Target, a bacterial TfoX C-terminal domain-containing protein: MHDELLSLRNLGKTSVQWLHASGIHTAADLRRLGAVSSYRAVKSRGFGASKVLLYAIEGALRDVPWQQLPAPLKEQLNRSLSDERDN

Starting design, a 90-residue minibinder: NEEEFEEKLIILAIIITILEILQRIVRAELRRLEAEAAAGASAEVRRKIRITRRTLNTLLSRQDGYDNWMNSTEHELERARRERRAAQQQ

Computed backbone of the complex, before any changes:
Amino acid sequence: MHDELLSLRNLGKTSVQWLHASGIHTAADLRRLGAVSSYRAVKSRGFGASKVLLYAIEGALRDVPWQQLPAPLKEQLNRSLSDERDN
Amino acid sequence: NEEEFEEKLIILAIIITILEILQRIVRAELRRLEAEAAAGASAEVRRKIRITRRTLNTLLSRQDGYDNWMNSTEHELERARRERRAAQQQ
């Protein structure tokens, strides 16, 4: 049996384990939740995810390497995670 | 190019291996501290537990980043190989 999340671009074994532990099991789950909500779910479980996971999920949904996400998109994702006014 | 991706994958595997070794060491220390706390927690033991958990979380965060870097690089290597094979058939 293969793991659907492991077949996605960007998502390594640690990320997939954390996603499964957070109730996120399929590509459809990721697409429905989006990168920000999925990342929050992982963080809320106490896993030590960094922003690389946030970018990895967004890139997976777009089928692009997370390193190639444009800086304005990364900034938008970070703003969505927090309600920052001074940044 | 393919050679750069292959070299990067080797480096990433080494880093991940080192991080996994460090995680085993930190997990063992955490287990020891938690046993000490169960026998009679002090403020010092509780502080050490917090620091050790923070260290473990940092190591896991780093490994997750390198795992994801490895996965994206594997995909790029496969793409480059497909493109080279297709070009050779023309």
């Amino acid at each position: 049996m293969h793991d659907e999340l492991l077949s996605l671009r960007n998502l390594g074994k640690t990320s997939v384990q954390w996603l499964h532990a957070s109730g996120i099991h399929t590509a459809a789950d990721l697409r429905r939740l989006g990168a920000v909500s999925s990342y929050r779910a992982v963080k809320s479980r106490g896993f030590g995810a960094s922003k690389v996971l946030l970018y990895a999920i967004e890139g997976a949904l777009r089928d692009v390497p997370w390193q190639q996400l444009p800086a304005p998109l990364k900034e938008q994702l970070n703003r969505s995670l927090s309600d920052e006014r001074d940044n | 190019n393919e050679e750069e991706f292959e070299e990067k994958l080797i480096i990433l595997a080494i880093i991940i291996t080192i991080l996994e070794i460090l995680q085993r060491i930190v997990r063992a220390e955490l287990r020891r501290l938690e046993a000490e706390a169960a026998a009679g927690a002090s403020a010092e033991v509780r502080r050490k537990i917090r620091i050790t958990r923070r260290t473990l979380n940092t190591l896991l965060s780093r490994q997750d980043g390198y795992d994801n870097w490895m996965n994206s690089t594997e995909h790029e290597l496969e793409r480059a190989r497909r493109e080279r094979r297709a070009a050779q058939q023309q």

The site comprised the target's Arg9–Gly12 loop, the helix carrying Lys13, Thr14, Ser15 and Trp18, a patch from Gly48 to Ala56, and the Pro65–Gln67 loop. The binder met it mainly with helix 2, where all replacements lay unless noted. Structures and effects on binding alike were computed by a predictive model, not measured. Each mutant was made from, and compared with, the incumbent, the best design up to that point.

## Mutant 1

The first mutant combined p.Gly65Met and p.Asp67Glu. Gly65 had grazed target Val52, while Asp67 had rested on target Gly12 and hydrogen-bonded to Thr14. Predicted affinity was much higher, and this became the incumbent. Met65 packed against Val52, plausibly filling space that glycine left empty. Glu67 kept the Thr14 bonds, and binder Ser72 now touched target Pro65. The two replacements' contributions could not be separated.

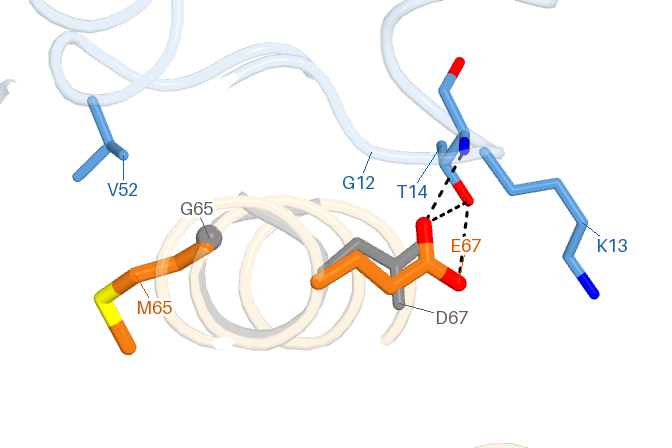
Replacements p.Asp67Glu and p.Gly65Met near target Gly12, Lys13, Thr14 and Val52, with old side chains gray, new ones orange and target residues blue. Here and below, any dashes link polar atoms that lie close in one sampled model; a bond that most other predictions lack is treated as absent in the text.

## Mutant 2

Next came p.Ile49Val, p.Trp69Thr and p.Asn71Ser. Ile49 had made no lasting target contact, Trp69 had brushed target Trp66 and Gln67, and Asn71 had packed against target Asn10 and Leu11 and bonded to their backbone. The mutant came out ahead in the prediction and was carried forward. Ser71 held both backbone bonds but no longer packed on Leu11, and the other contacts were unchanged. Smaller side chains may have fitted the loops more easily, though the contacts did not explain the gain.

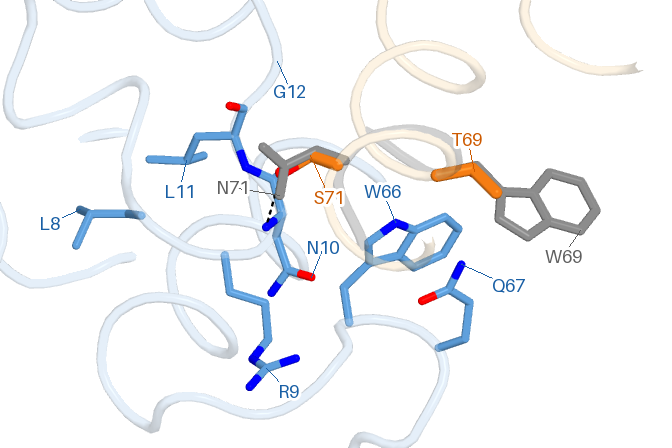
Replacements p.Asn71Ser and p.Trp69Thr beside target Asn10, Leu11, Trp66 and Gln67.

## Mutant 3

Three starting residues returned through p.Glu67Asp, p.Thr69Trp and p.Ser71Asn. Glu67 had bonded to target Thr14, Ser71 to the target's Asn10–Leu11 backbone, and Thr69 had only skimmed target Trp66 and Gln67. By the model, this mutant was far less likely to bind, and it was dropped. Asp67 and Asn71 regained their packing on Gly12 and Leu11, so added contact did not ensure a better fit. Met65 was still present, suggesting that it did not account for the earlier gains alone.

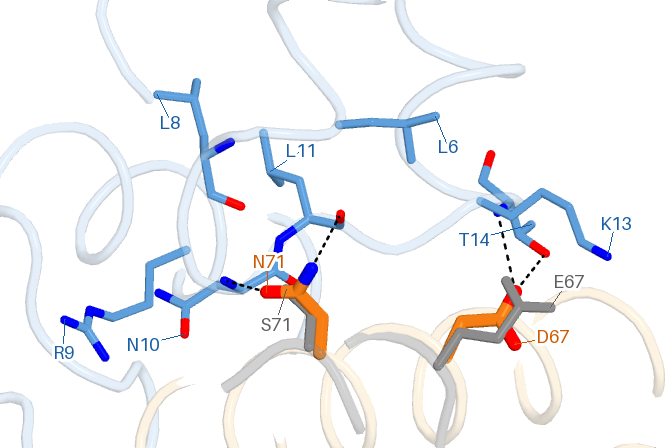
Replacements p.Ser71Asn and p.Glu67Asp near target Asn10, Leu11 and Thr14.

## Mutant 4

Here p.Glu76Ser accompanied p.Glu78Ala. Glu76 had formed a salt bridge with target Arg9 and packed on Pro65, whereas Glu78 had no regular partner. The pair was predicted to stabilize the complex and became the incumbent. Ser76 hydrogen-bonded to Arg9, and Ala78 stayed clear of the target. Binder Thr69 gained a bond to target Trp66, and Ser71 one to the target Leu8 backbone. Binder Ser61 switched from target Gly48 to Ser50, and Ser72 released target Gln67. A small reseating of the helix may have outweighed the lost salt bridge.

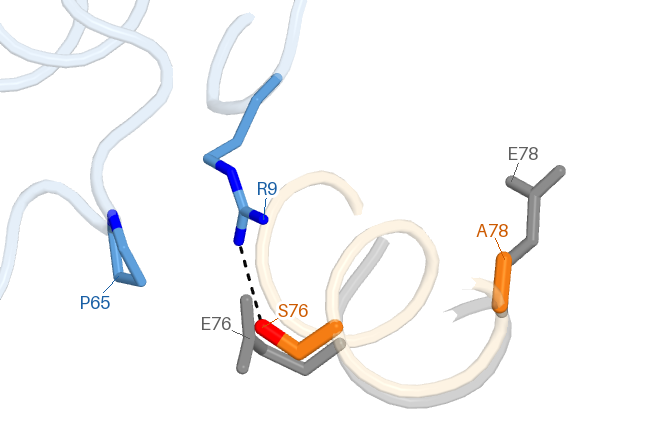
Replacements p.Glu76Ser and p.Glu78Ala, with target Arg9 and Pro65.

## Mutant 5

This mutant carried p.Ser61Gly and p.Ser72Asp. Ser61 had bonded to target Ser50, while Ser72 had bonded to target Arg9 and Asn10 and packed on Asn10 and Pro65. Predicted affinity was much lower, so the incumbent stood. Asp72 formed a salt bridge with Arg9 but lost Asn10, Gly61 lost its bond, and binder Thr69 and Ser76 lost theirs. An ion pair apparently could not replace this network, and glycine may also have loosened the helix.

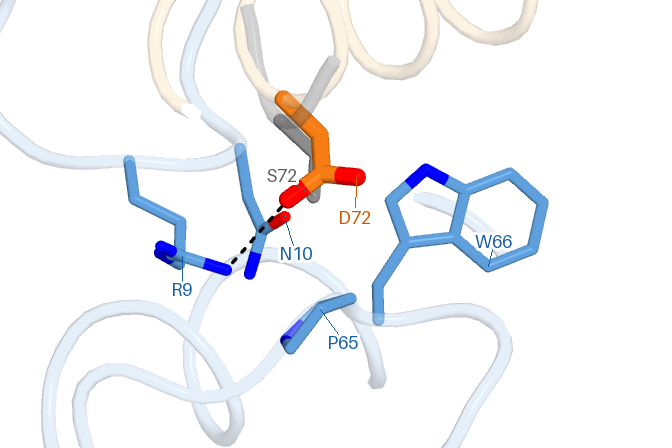
Replacement p.Ser72Asp among target Arg9, Asn10, Pro65 and Trp66.

## Mutant 6

The replacements were p.Glu29Arg, in helix 1, and p.Tyr66His. Neither original residue had steadily touched the target. The prediction was essentially unchanged, and the incumbent was kept. The new side chains also stayed off the interface, which probably explained the tolerance, although binder Ser72 picked up packing on target Arg9.

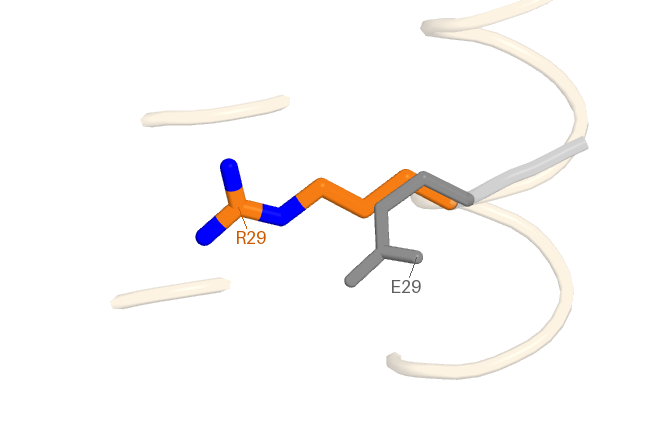
Replacement p.Glu29Arg, with no target residue near enough to be drawn.

## Mutant 7

Together, p.Met65Ile, p.Glu67Met and p.Thr69Val were introduced. Met65 had packed against target Val52 and Trp66, while Glu67 and Thr69 had bonded to target Thr14 and Trp66, respectively. The set was expected to hurt severely and was rejected. The model could not place the binder reliably, so new contacts were unknown. Removing two polar groups that had hydrogen-bond partners was a plausible cause, as was branched isoleucine's shorter reach.

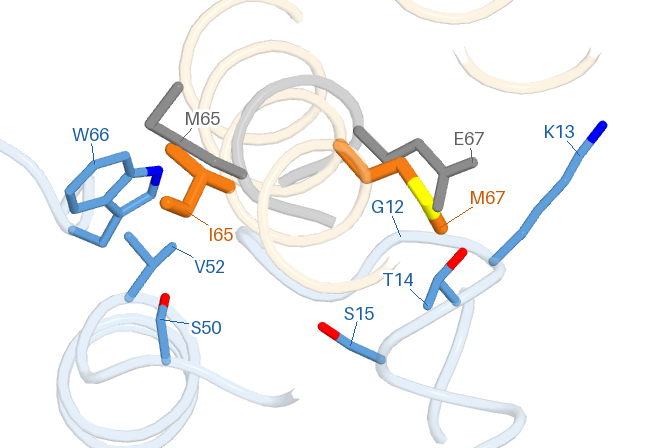
Replacements p.Glu67Met and p.Met65Ile, laid onto the earlier design's pose, near target Thr14, Val52 and Trp66.

## Mutant 8

This mutant paired p.Asp64Asn with p.Ser72Leu. Asp64 had packed on target Thr14 and Trp18 and bonded to Ser15, and Ser72 had bonded to target Arg9 and Asn10. It fell far behind in the prediction and was discarded. No dependable binding mode emerged. Asparagine may have been a poorer acceptor for Ser15, and leucine brought bulk without a hydroxyl; either could have been responsible.

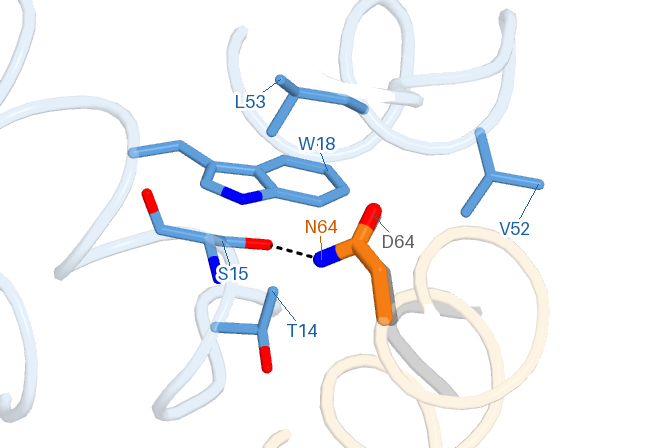
Replacement p.Asp64Asn near target Thr14, Ser15 and Trp18.

## Mutant 9

The replacements p.Glu67Tyr and p.Arg79Pro removed a hydrogen-bond partner of target Thr14 and an arginine without lasting target contact. Binding became far less likely by the model, and the incumbent remained. The binder's placement was uncertain. Tyrosine may have fitted poorly beside Thr14, while proline, lacking a backbone NH, could have disrupted helix 2.

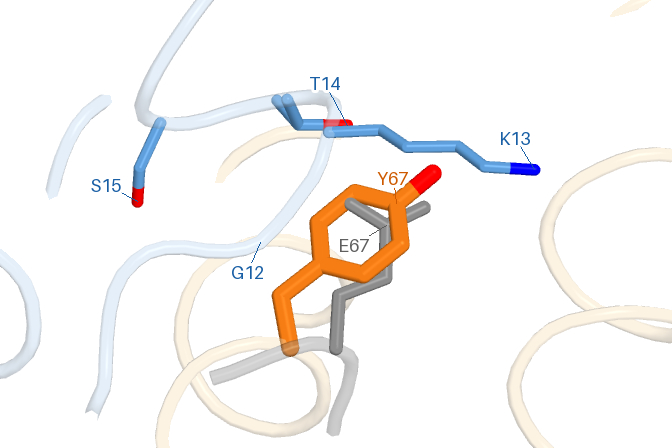
Replacement p.Glu67Tyr, laid onto the earlier design's pose, near target Gly12 to Ser15.

## Mutant 10

In p.Thr69Asn and p.Ser72Thr, the residues bonding to target Trp66 and to target Arg9 and Asn10 were exchanged for other small polar ones. These were predicted to destabilize the complex strongly and were not kept. Asn69 bonded to target Trp66 and Gln67, but Thr72 lost Arg9. Binder Asn68, Ser71 and Ser76 also lost contacts with target Ala56, Leu8 and Arg9, respectively. Even an added methyl group may have crowded position 72.

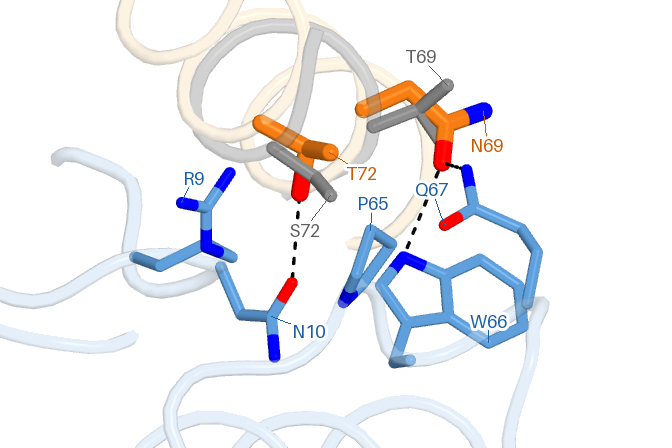
Replacements p.Ser72Thr and p.Thr69Asn near target Arg9, Asn10, Trp66 and Gln67.

## Mutant 11

This mutant combined p.Leu60Ile, p.Ser72Asn and p.Ser76Glu. Leu60 had grazed target Thr14 and Trp18, both serines had bonded to target Arg9, and Ser72 also to Asn10. Predicted affinity was lower, leaving the incumbent in place. Ile60 packed on Trp18 and Glu76 restored the Arg9 salt bridge, but Asn72 lost Asn10. Binder Asn68 and Thr69 also released target Ala56 and Trp66, hinting at a less snug fit.

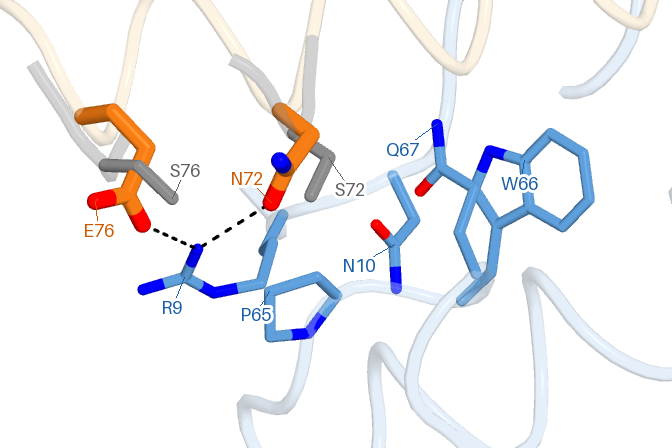
Replacements p.Ser72Asn and p.Ser76Glu near target Arg9, Asn10 and Pro65.

## Mutant 12

Glutamate entered twice, through p.Met65Glu and p.Ser76Glu. Met65 had packed on target Val52 and Trp66, and Ser76 had bonded to target Arg9. The mutant came out about level in the prediction and was not adopted. Glu65 still packed on Val52 and bonded to target Ser50, while Glu76 paired with Arg9. Binder Ser61, Thr69, Ser71 and Ser72 reversed the contact changes seen in mutant 4. Reach may have mattered more than hydrophobicity at position 65, unless the two replacements offset each other.

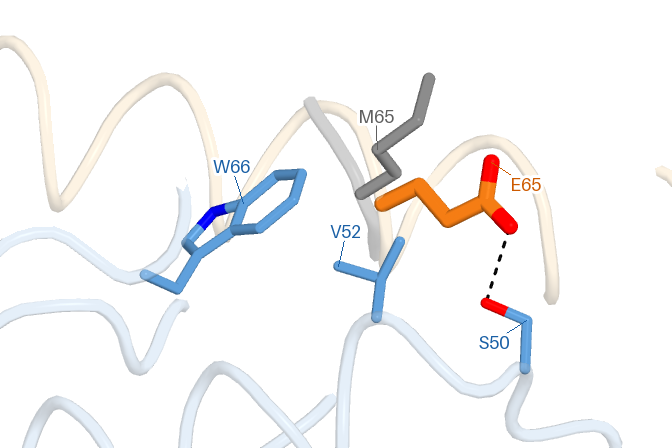
Replacement p.Met65Glu near target Ser50, Val52 and Trp66.

## Mutant 13

Next were p.Glu67Gln and p.Ser71Pro. Glu67 had bonded to target Thr14, and Ser71 to the backbone of target Leu8, Asn10 and Leu11. The pair was expected to hurt greatly and was set aside. No trustworthy arrangement of the complex was found. Proline removed the hydroxyl and probably distorted the helix, obscuring any effect of neutralizing Glu67.

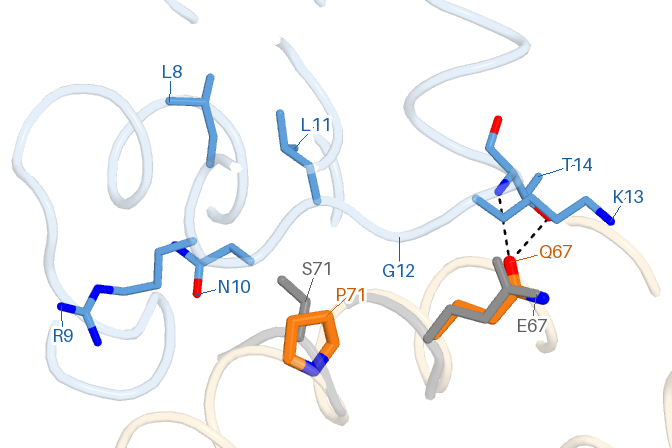
Replacements p.Ser71Pro and p.Glu67Gln along target Leu8 to Thr14.

## Mutant 14

This mutant joined p.Glu67Arg, at the contact with target Thr14, to p.Arg79Tyr, at a position without a steady partner. The complex was predicted to be much less stable, and the incumbent stayed. Arg67 bonded to Thr14 but missed its backbone and lay against target Lys13, suggesting repulsion between positive charges. Tyr79 found no partner. Binder Gln63 gained a bond to Thr14, while Thr69 and Ser72 lost bonds to target Trp66 and Arg9.

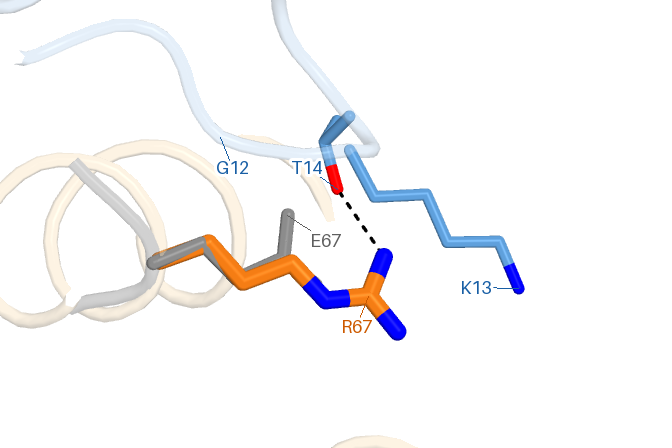
Replacement p.Glu67Arg beside target Gly12, Lys13 and Thr14.

## Mutant 15

Here p.Gln63Lys accompanied p.Ser72Asn. Gln63 had brushed target Thr14, and Ser72 had bridged target Arg9 and Asn10. The mutant came out far behind in the prediction and was dropped. Lys63 remained peripheral, Asn72 kept a bond to Arg9 but lost Asn10, and binder Thr69 lost target Trp66. Asparagine again seemed a poor fit, though the contacts did not explain the size of the loss.

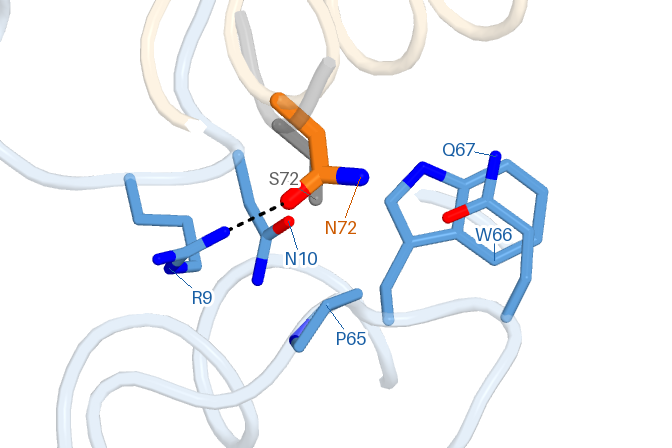
Replacement p.Ser72Asn among target Arg9, Asn10, Pro65 and Trp66.

## Mutant 16

With p.Arg79Asp, p.Ser72Asn was tried again. Arg79 had lacked a steady contact, while Ser72 had bonded to target Arg9 and Asn10. This mutant was less likely to bind, by the model, and was not retained. Asp79 formed a salt bridge with Arg9. Asn72 packed on Asn10 without bonding to it, and binder Thr69 again lost target Trp66. The new ion pair apparently did not compensate.

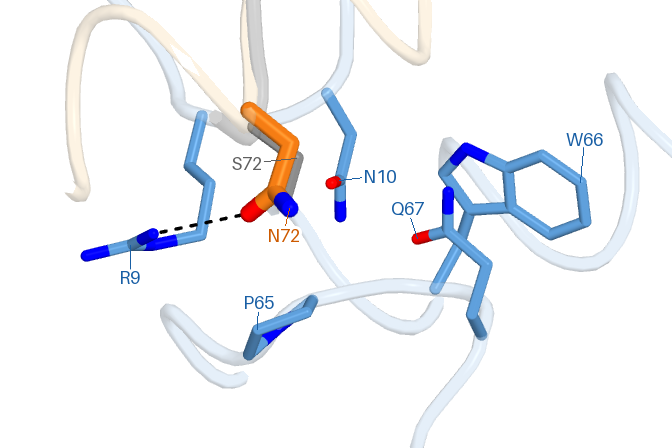
Replacement p.Ser72Asn near target Arg9, Asn10, Pro65 and Gln67.

## Final design and target preferences

Mutant 4 was the best design overall, with a confidently modelled interface and much higher predicted affinity than the start. It carried p.Ile49Val, p.Gly65Met, p.Asp67Glu, p.Trp69Thr, p.Asn71Ser, p.Glu76Ser and p.Glu78Ala.

Final sequence: NEEEFEEKLIILAIIITILEILQRIVRAELRRLEAEAAAGASAEVRRKVRITRRTLNTLLSRQDMYENTMSSTEHSLARARRERRAAQQQ

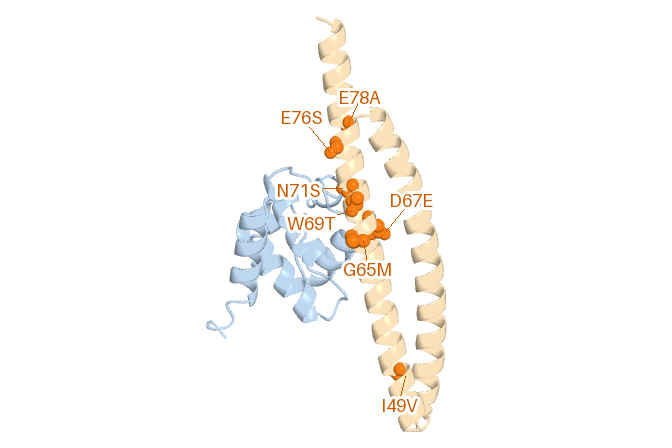
The whole final complex, with the target pale blue, the binder pale orange and side chains differing from the start as orange spheres.

Because replacements always came in groups, preferences at single positions were inferences. The predictions favored a largely polar face on helix 2. Binder Asp64 and Glu67 supplied acidic acceptors for target Ser15 and Thr14, and Asn68, never varied, bonded to target Gly12 and Ser15. Position 65 suited a long side chain, methionine or possibly glutamate, reaching target Val52. Small hydroxyl-bearing residues suited the loops: binder Ser61 at target Ser50, Thr69 at target Trp66, and Ser71, Ser72 and Ser76 along target Leu8–Leu11, although glutamate also appeared tolerable at 76.

Every mutant that replaced Ser72 or Glu67 came out behind in the prediction. The predictions argued against anything larger than serine at 72, positive charge beside target Lys13, nonpolar substitutes for hydrogen-bonding residues, proline in helix 2, and trading the hydrogen-bond network for a salt bridge to target Arg9.